Engineer: An arginine juts from a loop of our target, 2-dehydro-3-deoxy-phosphogluconate aldolase from a Clostridiaceae bacterium, and a 78-residue minibinder is modelled against it.

The target sequence is: MYQLLEGHGVIPVIKFSDVSEALPLADALSAGGINVMEITFRSDAAYGAIKKVAAEKPDILVGAGTVVNVAQLEQAIDAGAKFVVSPGFDPEIVETGLKAGLIMLPGVITPSEIMAAMKLGLTILKYFPASVFGGLKAIKTYASVFGNVKFMPTGGVSAANLAEFLAVPNIQACGGSWMCSGEMIKEQKWDEITKLSAEATAIYQSVRG

The starting binder is: SKEKFLSLFTPEQKEASGDFLAKLANEEELDDEQEEMVYAYGWRFAKIGGFSNPENSLKNFGKMSYEEILAELREALQ

Predicted structure:
Amino acid sequence: MYQLLEGHGVIPVIKFSDVSEALPLADALSAGGINVMEITFRSDAAYGAIKKVAAEKPDILVGAGTVVNVAQLEQAIDAGAKFVVSPGFDPEIVETGLKAGLIMLPGVITPSEIMAAMKLGLTILKYFPASVFGGLKAIKTYASVFGNVKFMPTGGVSAANLAEFLAVPNIQACGGSWMCSGEMIKEQKWDEITKLSAEATAIYQSVRG
Amino acid sequence: SKEKFLSLFTPEQKEASGDFLAKLANEEELDDEQEEMVYAYGWRFAKIGGFSNPENSLKNFGKMSYEEILAELREALQ
């Protein structure tokens, strides 16, 4: 189920203002060693951006973020997304995506939400907003209770603490936007994005390599 | 209500959220991560029946725009 996630330790969480931004960003991230993109449905550009990356950058693992209903999920499937992230846990969204063959990464916080996701067969879960809900301390605590579950913390992760997160065995990957902020994308700061991506890649390799 | 929305935060979580609540209350621009928090807390607020507009609910959450969700959270902090 999760084979496609292997080797992707830093997952950019992206909001596009315009579909034309998608391929330049993909190139900038890839030049820095990041070949995964979580393209959020926080703007009207999401569908077109996912579709364009899926069609034109087959070496990029492209997924959809901020999926809050079945209609958005169906758009993500049609666009060619390989994984889907939601800000919370909705069993209808998860079950629908699993039937379509997608990697489903719902956001969870509480043991009850984790247990509900496990009931649907999920063992890799988004943890968001991570820093607000105890951060690493909470995730480490869950290792002793949910031994088969790995987390993808998002929220409060940056270059400054990425190594600390990735050192924790039950963390699959970290999500964040520090290498791909909306401002940097709008201002076309591709070299800066590549530099920050390369820094994140180097950290990932030093800890997990 | 304000009390109901703030019940989604322990004192530690309120502090750890940084300036998120202040930016909501003061109608300031949110950064990218804080926009994602609008969806996450919007979902949780809807789940406890906190939205003031009867057209807005957990059942209809996926039909709400970002601006509608944001407006509900800002309304709660009034």

Analyst: Every structure and outcome here is a computed prediction, untested by experiment. Each round changes the reference, meaning the best binder so far, and is compared with it.

Engineer: We begin with Asp32→Asn and Glu35→Tyr in helix 3. Asp32 hydrogen-bonds to the backbone of target Gly182, and Glu35 forms salt bridges with target Lys15 and Arg42. Is this variant going to bind worse?

Analyst: Yes, worse, as modelled. Asn32 hydrogen-bonds to Arg42 and Tyr35 rests against it, but the salt bridges disappear. Removing negative charge beside these basic residues is the likely cost.

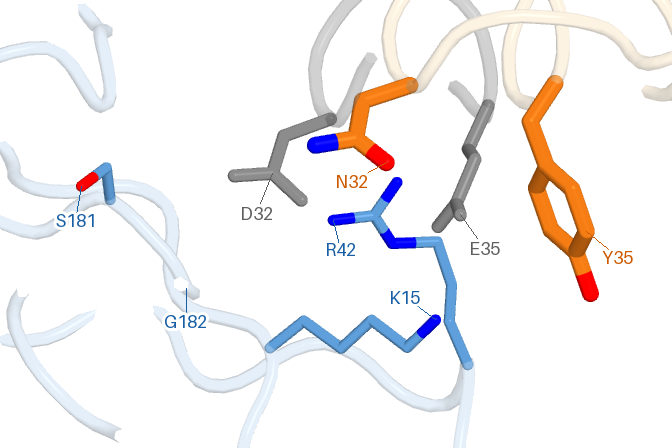
Asp32→Asn and Glu35→Tyr near target Lys15, Arg42 and Gly182, with old side chains gray, new ones orange and target residues blue. Each close-up shows one of several predicted models, with close polar atoms joined by dashes; a bond that most other predictions lack is treated as absent in the text.

Engineer: Binder Trp43 lies against target Asp90. Would Trp43→Phe hurt the grip?

Analyst: No, predicted binding holds steady. Phe43 meets target Gly88 and Phe89 instead, so a smaller ring seems adequate. The reference stays.

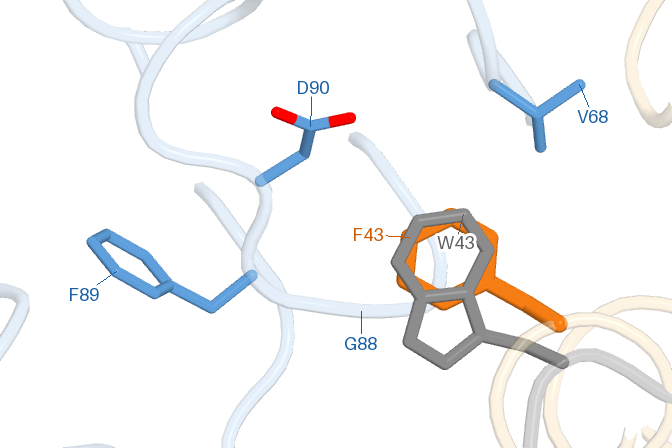
Trp43→Phe beside target Gly88, Phe89 and Asp90.

Engineer: Binder Tyr41 touches target Phe133. If Tyr41→His were made, would it lose grip?

Analyst: No, its grip is expected to stay about the same. Histidine still touches Phe133, perhaps because it also offers a flat ring. We keep tyrosine.

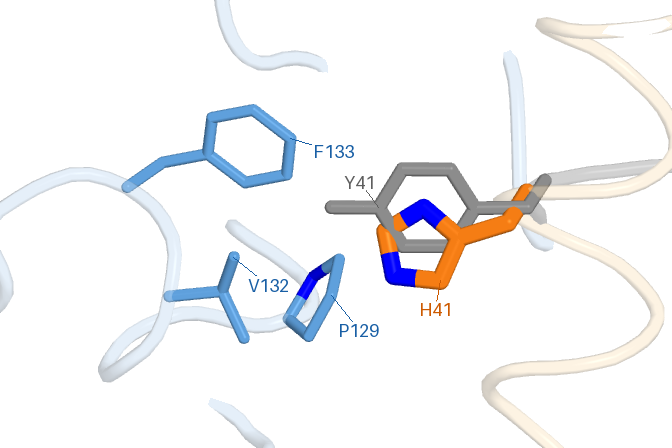
Tyr41→His near target Pro129, Val132 and Phe133.

Engineer: In helix 2, binder Ser17 only grazes target Val132. What's the verdict on Ser17→Asn?

Analyst: Favourable: predicted binding improves. Asn17 settles against Val132, while binder Phe9 gains contact with target Phe133 and binder Tyr41 with target Pro129. The longer side chain may seat this region more snugly. This becomes the reference.

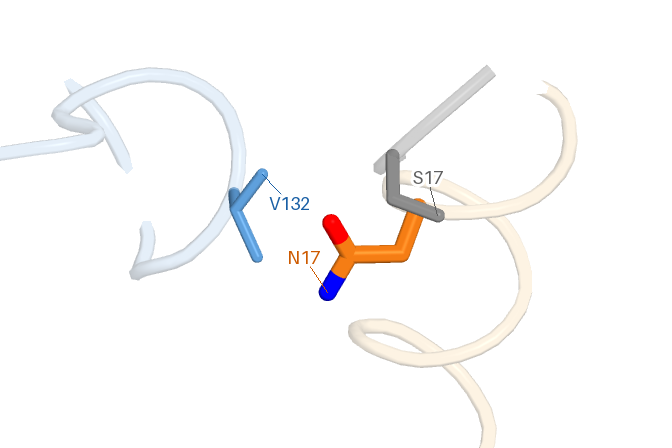
Ser17→Asn beside target Val132.

Engineer: Now Asn17→Leu with Tyr41→Phe, replacing the residues on target Val132 and on Pro129 and Phe133, respectively. Is this going to bind worse?

Analyst: Yes, the prediction is worse. Both replacements keep the same partners, so the contacts don't explain the drop, and neither change can be singled out.

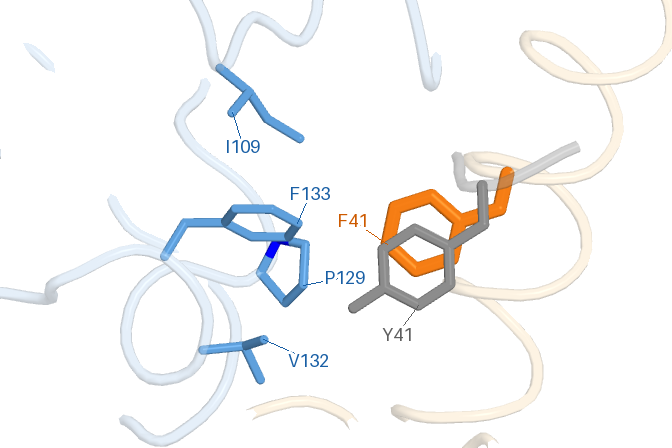
Tyr41→Phe near target Pro129, Val132 and Phe133.

Engineer: Binder Asn17 meets target Val132, and binder Tyr39 spans target Arg42, Thr66 and Pro87. Would Asn17→Ile with Tyr39→Leu hurt the grip?

Analyst: Yes, it would greatly weaken predicted binding. Ile17 keeps Val132, but Leu39 misses Pro87, and binder Gly62 loses its backbone hydrogen bond to target Asn69. Leucine may lack the ring's reach, though position 17 could contribute too.

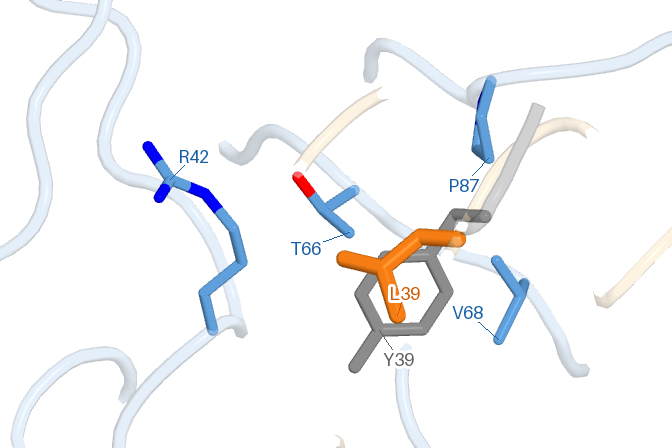
Tyr39→Leu among target Arg42, Thr66 and Pro87.

Engineer: Binder Gln13 rests on target Val132 and Phe133, and binder Ala40 on target Phe128. With Gln13→Glu and Ala40→Ile, would the design lose grip?

Analyst: Yes, its computed grip loosens sharply. The binder can't be placed reliably, so its new contacts are unknown. Crowding at position 40, or a charge beside hydrophobic residues, could be responsible.

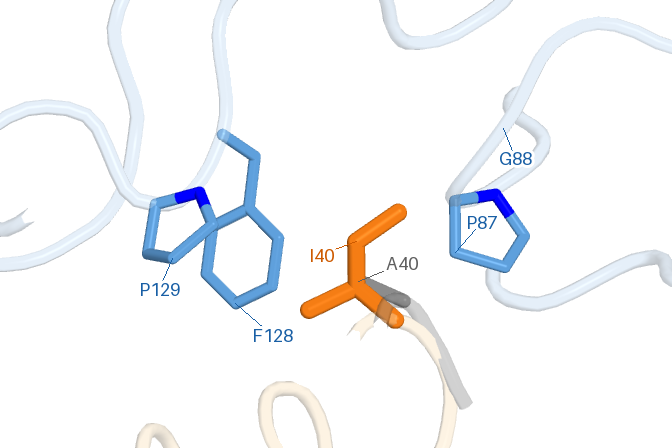
Ala40→Ile near target Pro87, Phe128 and Pro129.

Engineer: What's the verdict on Ala40→Ser alone, at that same spot against target Phe128?

Analyst: Neutral, with predicted binding essentially unchanged. Serine keeps the contact and is probably small enough to fit. The reference retains alanine.

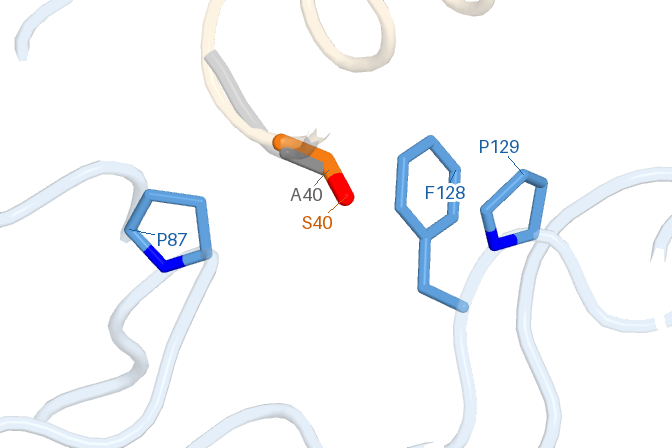
Ala40→Ser near target Pro87, Phe128 and Pro129.

Engineer: Next come Glu35→Tyr and Met37→His. Glu35 pairs with target Lys15 and Arg42, while Met37 lies across target Phe128 and Pro129. Is this variant going to bind worse?

Analyst: Yes, far worse in the prediction. Tyr35 touches Arg42 without the salt bridges, and His37 retains only Pro129. Losing charge pairing and hydrophobic cover together plausibly compounds the damage.

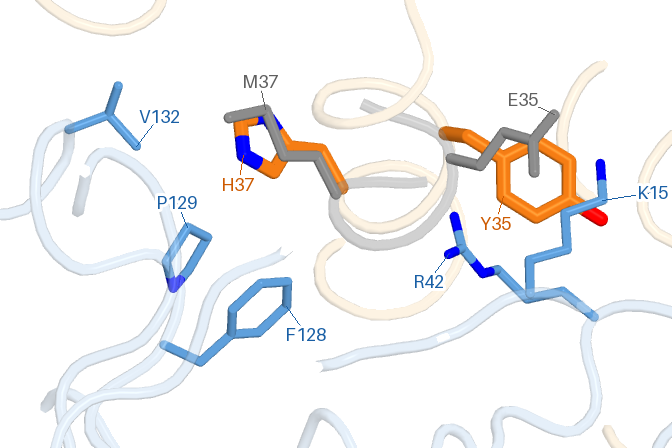
Met37→His and Glu35→Tyr with target Lys15, Arg42, Phe128 and Pro129.

Engineer: Binder Glu36 forms a salt bridge with target Arg42, hydrogen-bonds to Thr66 and touches Phe128. Binder Lys47 just brushes target Glu113. Would Glu36→Val with Lys47→Trp hurt the grip?

Analyst: Yes, binding is expected to weaken severely, and no dependable bound arrangement emerges. Valine cannot make glutamate's polar contacts, which seems the likelier cause, although the tryptophan isn't tested separately.

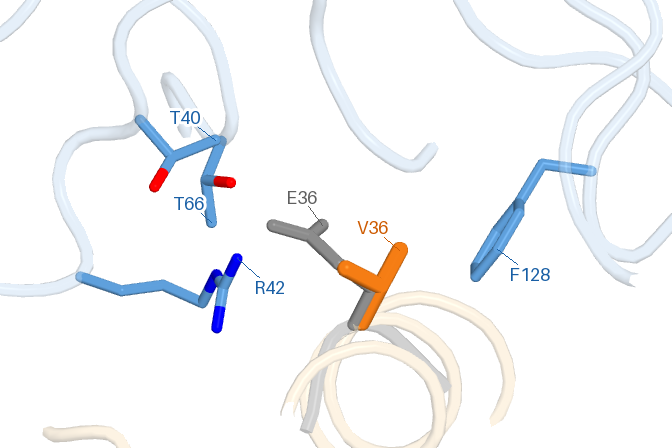
Glu36→Val, overlaid on the reference pose, near target Arg42, Thr66 and Phe128.

Engineer: Binder Trp43 currently touches target Gly88 and Asp90, while Leu58, in binder helix 4, has no lasting target contact. With Trp43→Phe and Leu58→Glu, would it lose grip?

Analyst: No, its predicted grip tightens, and both changes enter the reference. Phe43 covers target Gly88, Phe89 and Asp90, while Glu58 still finds no regular partner. Phe43 alone is neutral in the starting design, so Glu58 or the combination with Asn17 may matter, but the contacts don't settle it.

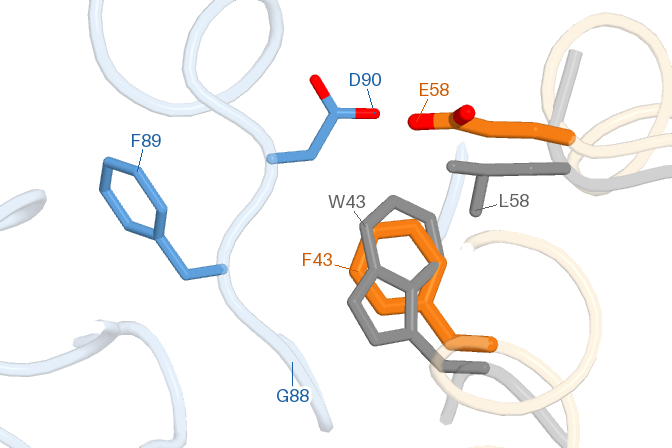
Trp43→Phe and Leu58→Glu with target Gly88, Phe89 and Asp90.

Engineer: Binder Glu33 sits against target Gly155 and hydrogen-bonds to the backbone of Gly156. What's the verdict on Glu33→Phe?

Analyst: Unfavourable, with weaker modelled binding. The ring reaches target Phe128, Pro129 and Gly155, but cannot make the hydrogen bond. Extra hydrophobic contact apparently fails to repay that loss.

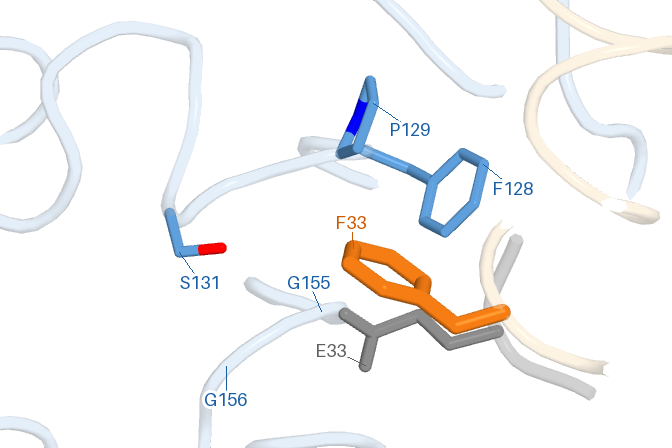
Glu33→Phe near target Phe128, Pro129, Gly155 and Gly156.

Engineer: Glu35→Trp alone replaces a salt-bridge partner of target Lys15 and Arg42. Is that going to bind worse?

Analyst: Yes, far worse by prediction. Trp35 leans on Arg42 with no charge to offer, and binder Phe43 slips off target Gly88 and Asp90. Together with the tyrosine rounds, this suggests that a ring cannot substitute for the acid here.

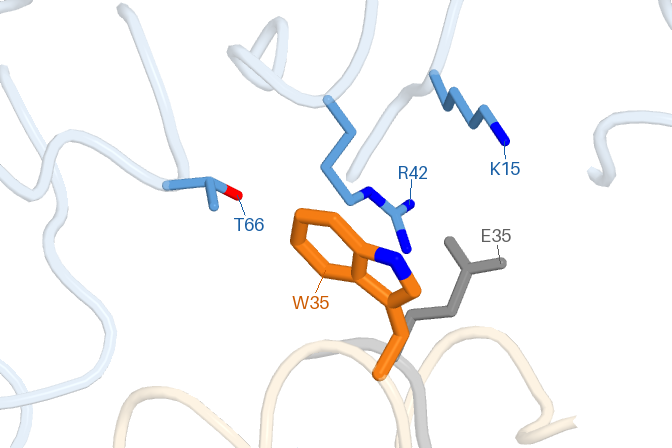
Glu35→Trp beside target Lys15, Arg42 and Thr66.

Engineer: Binder Tyr41 covers target Pro129 and Phe133. Would Tyr41→Ile hurt the grip?

Analyst: Yes, it would weaken computed binding. Ile41 keeps only Phe133, and binder Met37 loses target Phe128, despite some new contacts nearby. A branched side chain may fit less well than a polar ring such as tyrosine or histidine.

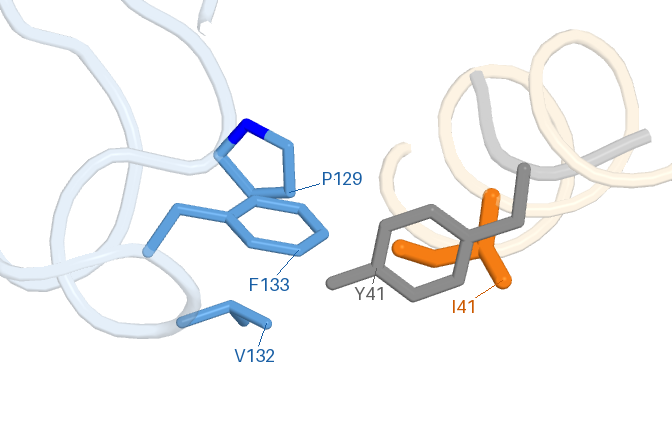
Tyr41→Ile near target Pro129, Val132 and Phe133.

Engineer: Binder Ala16 touches target Val132, and binder Ala40 now touches target Pro87 and Phe128. If Ala16→Leu and Ala40→Asn were made, would it lose grip?

Analyst: Yes, its grip is predicted to loosen. Leu16 keeps Val132, and Asn40 even adds hydrogen bonds to the backbones of Pro87 and Phe128. Added bulk or the cost of burying an amide may outweigh them, and either change could be responsible.

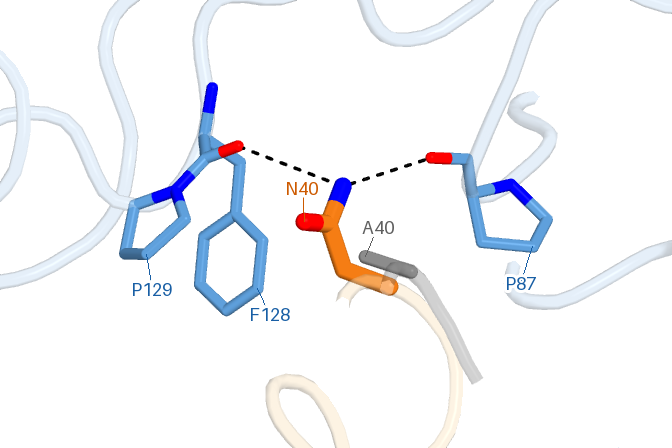
Ala40→Asn among target Pro87, Phe128 and Pro129.

Engineer: Binder Gln13 now rests on target Phe133, and binder Gly62 makes a backbone hydrogen bond to target Asn69. What's the verdict on Gln13→Met with Gly62→Ser?

Analyst: Strongly unfavourable, with much weaker predicted binding. Both interactions survive, and Ser62 also presses against Asn69, but binder Phe61 leaves target Val68. Serine might nudge helix 4, though the contacts hardly explain so large a drop.

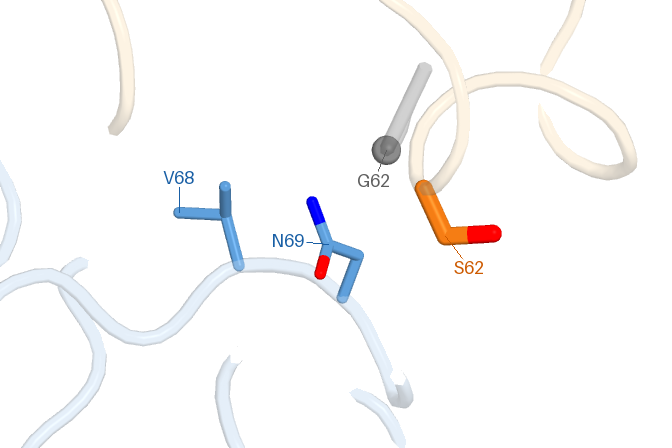
Gly62→Ser beside target Val68 and Asn69.

Engineer: Take Glu33→Trp with Tyr41→Trp. Glu33 holds target Gly155 and Gly156, and Tyr41 covers target Pro129 and Phe133. Is this variant going to bind worse?

Analyst: Yes, far worse, as computed. Trp33 spreads over target Phe128, Pro129, Val132 and Gly155 without the Gly156 hydrogen bond, and Trp41 loses Pro129. The missing bond and oversized rings may both contribute.

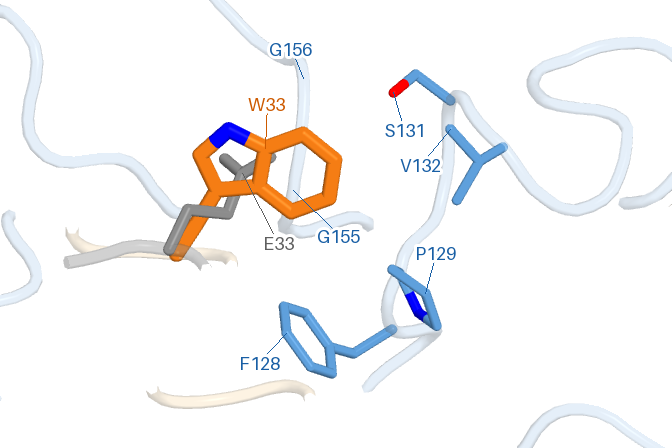
Glu33→Trp near target Phe128, Pro129, Val132, Gly155 and Gly156.

Engineer: Binder Glu33 holds that same glycine loop, and binder Tyr39 spans target Arg42, Thr66 and Pro87. Would Glu33→Arg with Tyr39→Arg hurt the grip?

Analyst: Yes, predicted binding weakens drastically, leaving no trustworthy placement to inspect. Positive charge near target Lys15 and Arg42 is plausibly repelled, but the two changes can't be separated.

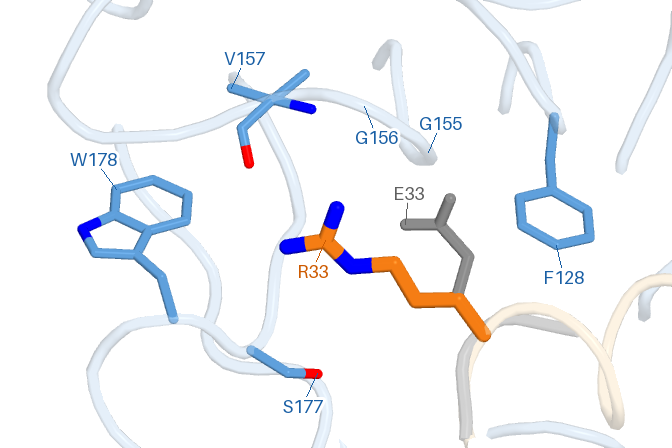
Glu33→Arg, overlaid on the reference pose, near target Phe128, Gly155 and Gly156.

Engineer: Which design comes out best overall?

Analyst: The one carrying Ser17→Asn, Trp43→Phe and Leu58→Glu. It is predicted to bind far better than the start, with a confidently modelled interface.

Its sequence is: SKEKFLSLFTPEQKEANGDFLAKLANEEELDDEQEEMVYAYGFRFAKIGGFSNPENSEKNFGKMSYEEILAELREALQ

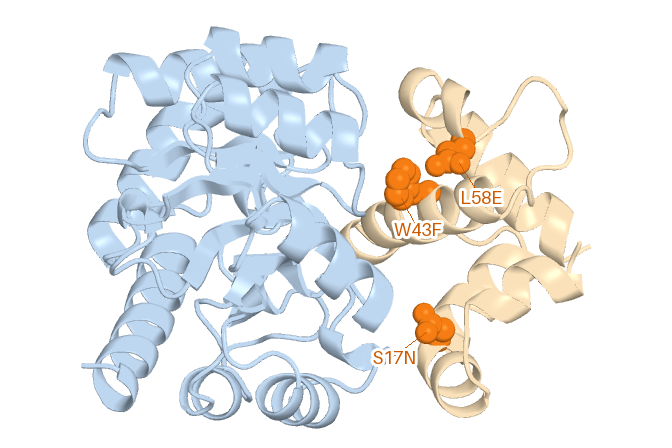
The final complex, with the target pale blue, the binder pale orange and side chains that differ from the start as orange spheres.

Engineer: So what does this target want from a binder?

Analyst: The predictions favor an acidic stretch on helix 3: Asp32 and Glu35 facing target Lys15 and Arg42, Glu36 engaging target Arg42 and Thr66, and Glu33 bonding to the backbone of target Gly156. The evidence is clearest for positions 33 and 35, which are each changed alone.

Further along, they favor close packing: binder Met37 and a small residue at 40 against target Phe128, binder Tyr39 reaching target Pro87, tyrosine or histidine at 41 against target Phe133, and an aromatic ring at 43 along the target's Gly88 loop. Binder Asn17 suits target Val132 better than serine does. The best design also keeps its Arg44 paired with target Glu113, and its Phe61 and Gly62 against target Val68 and Asn69, though no round isolates these.

They disfavor trading those acids for aromatic rings and, on the evidence of paired changes, adding positive charge near target Arg42 or bulk at the binder's small positions. Extra contact is a poor exchange here for a well-placed salt bridge or hydrogen bond.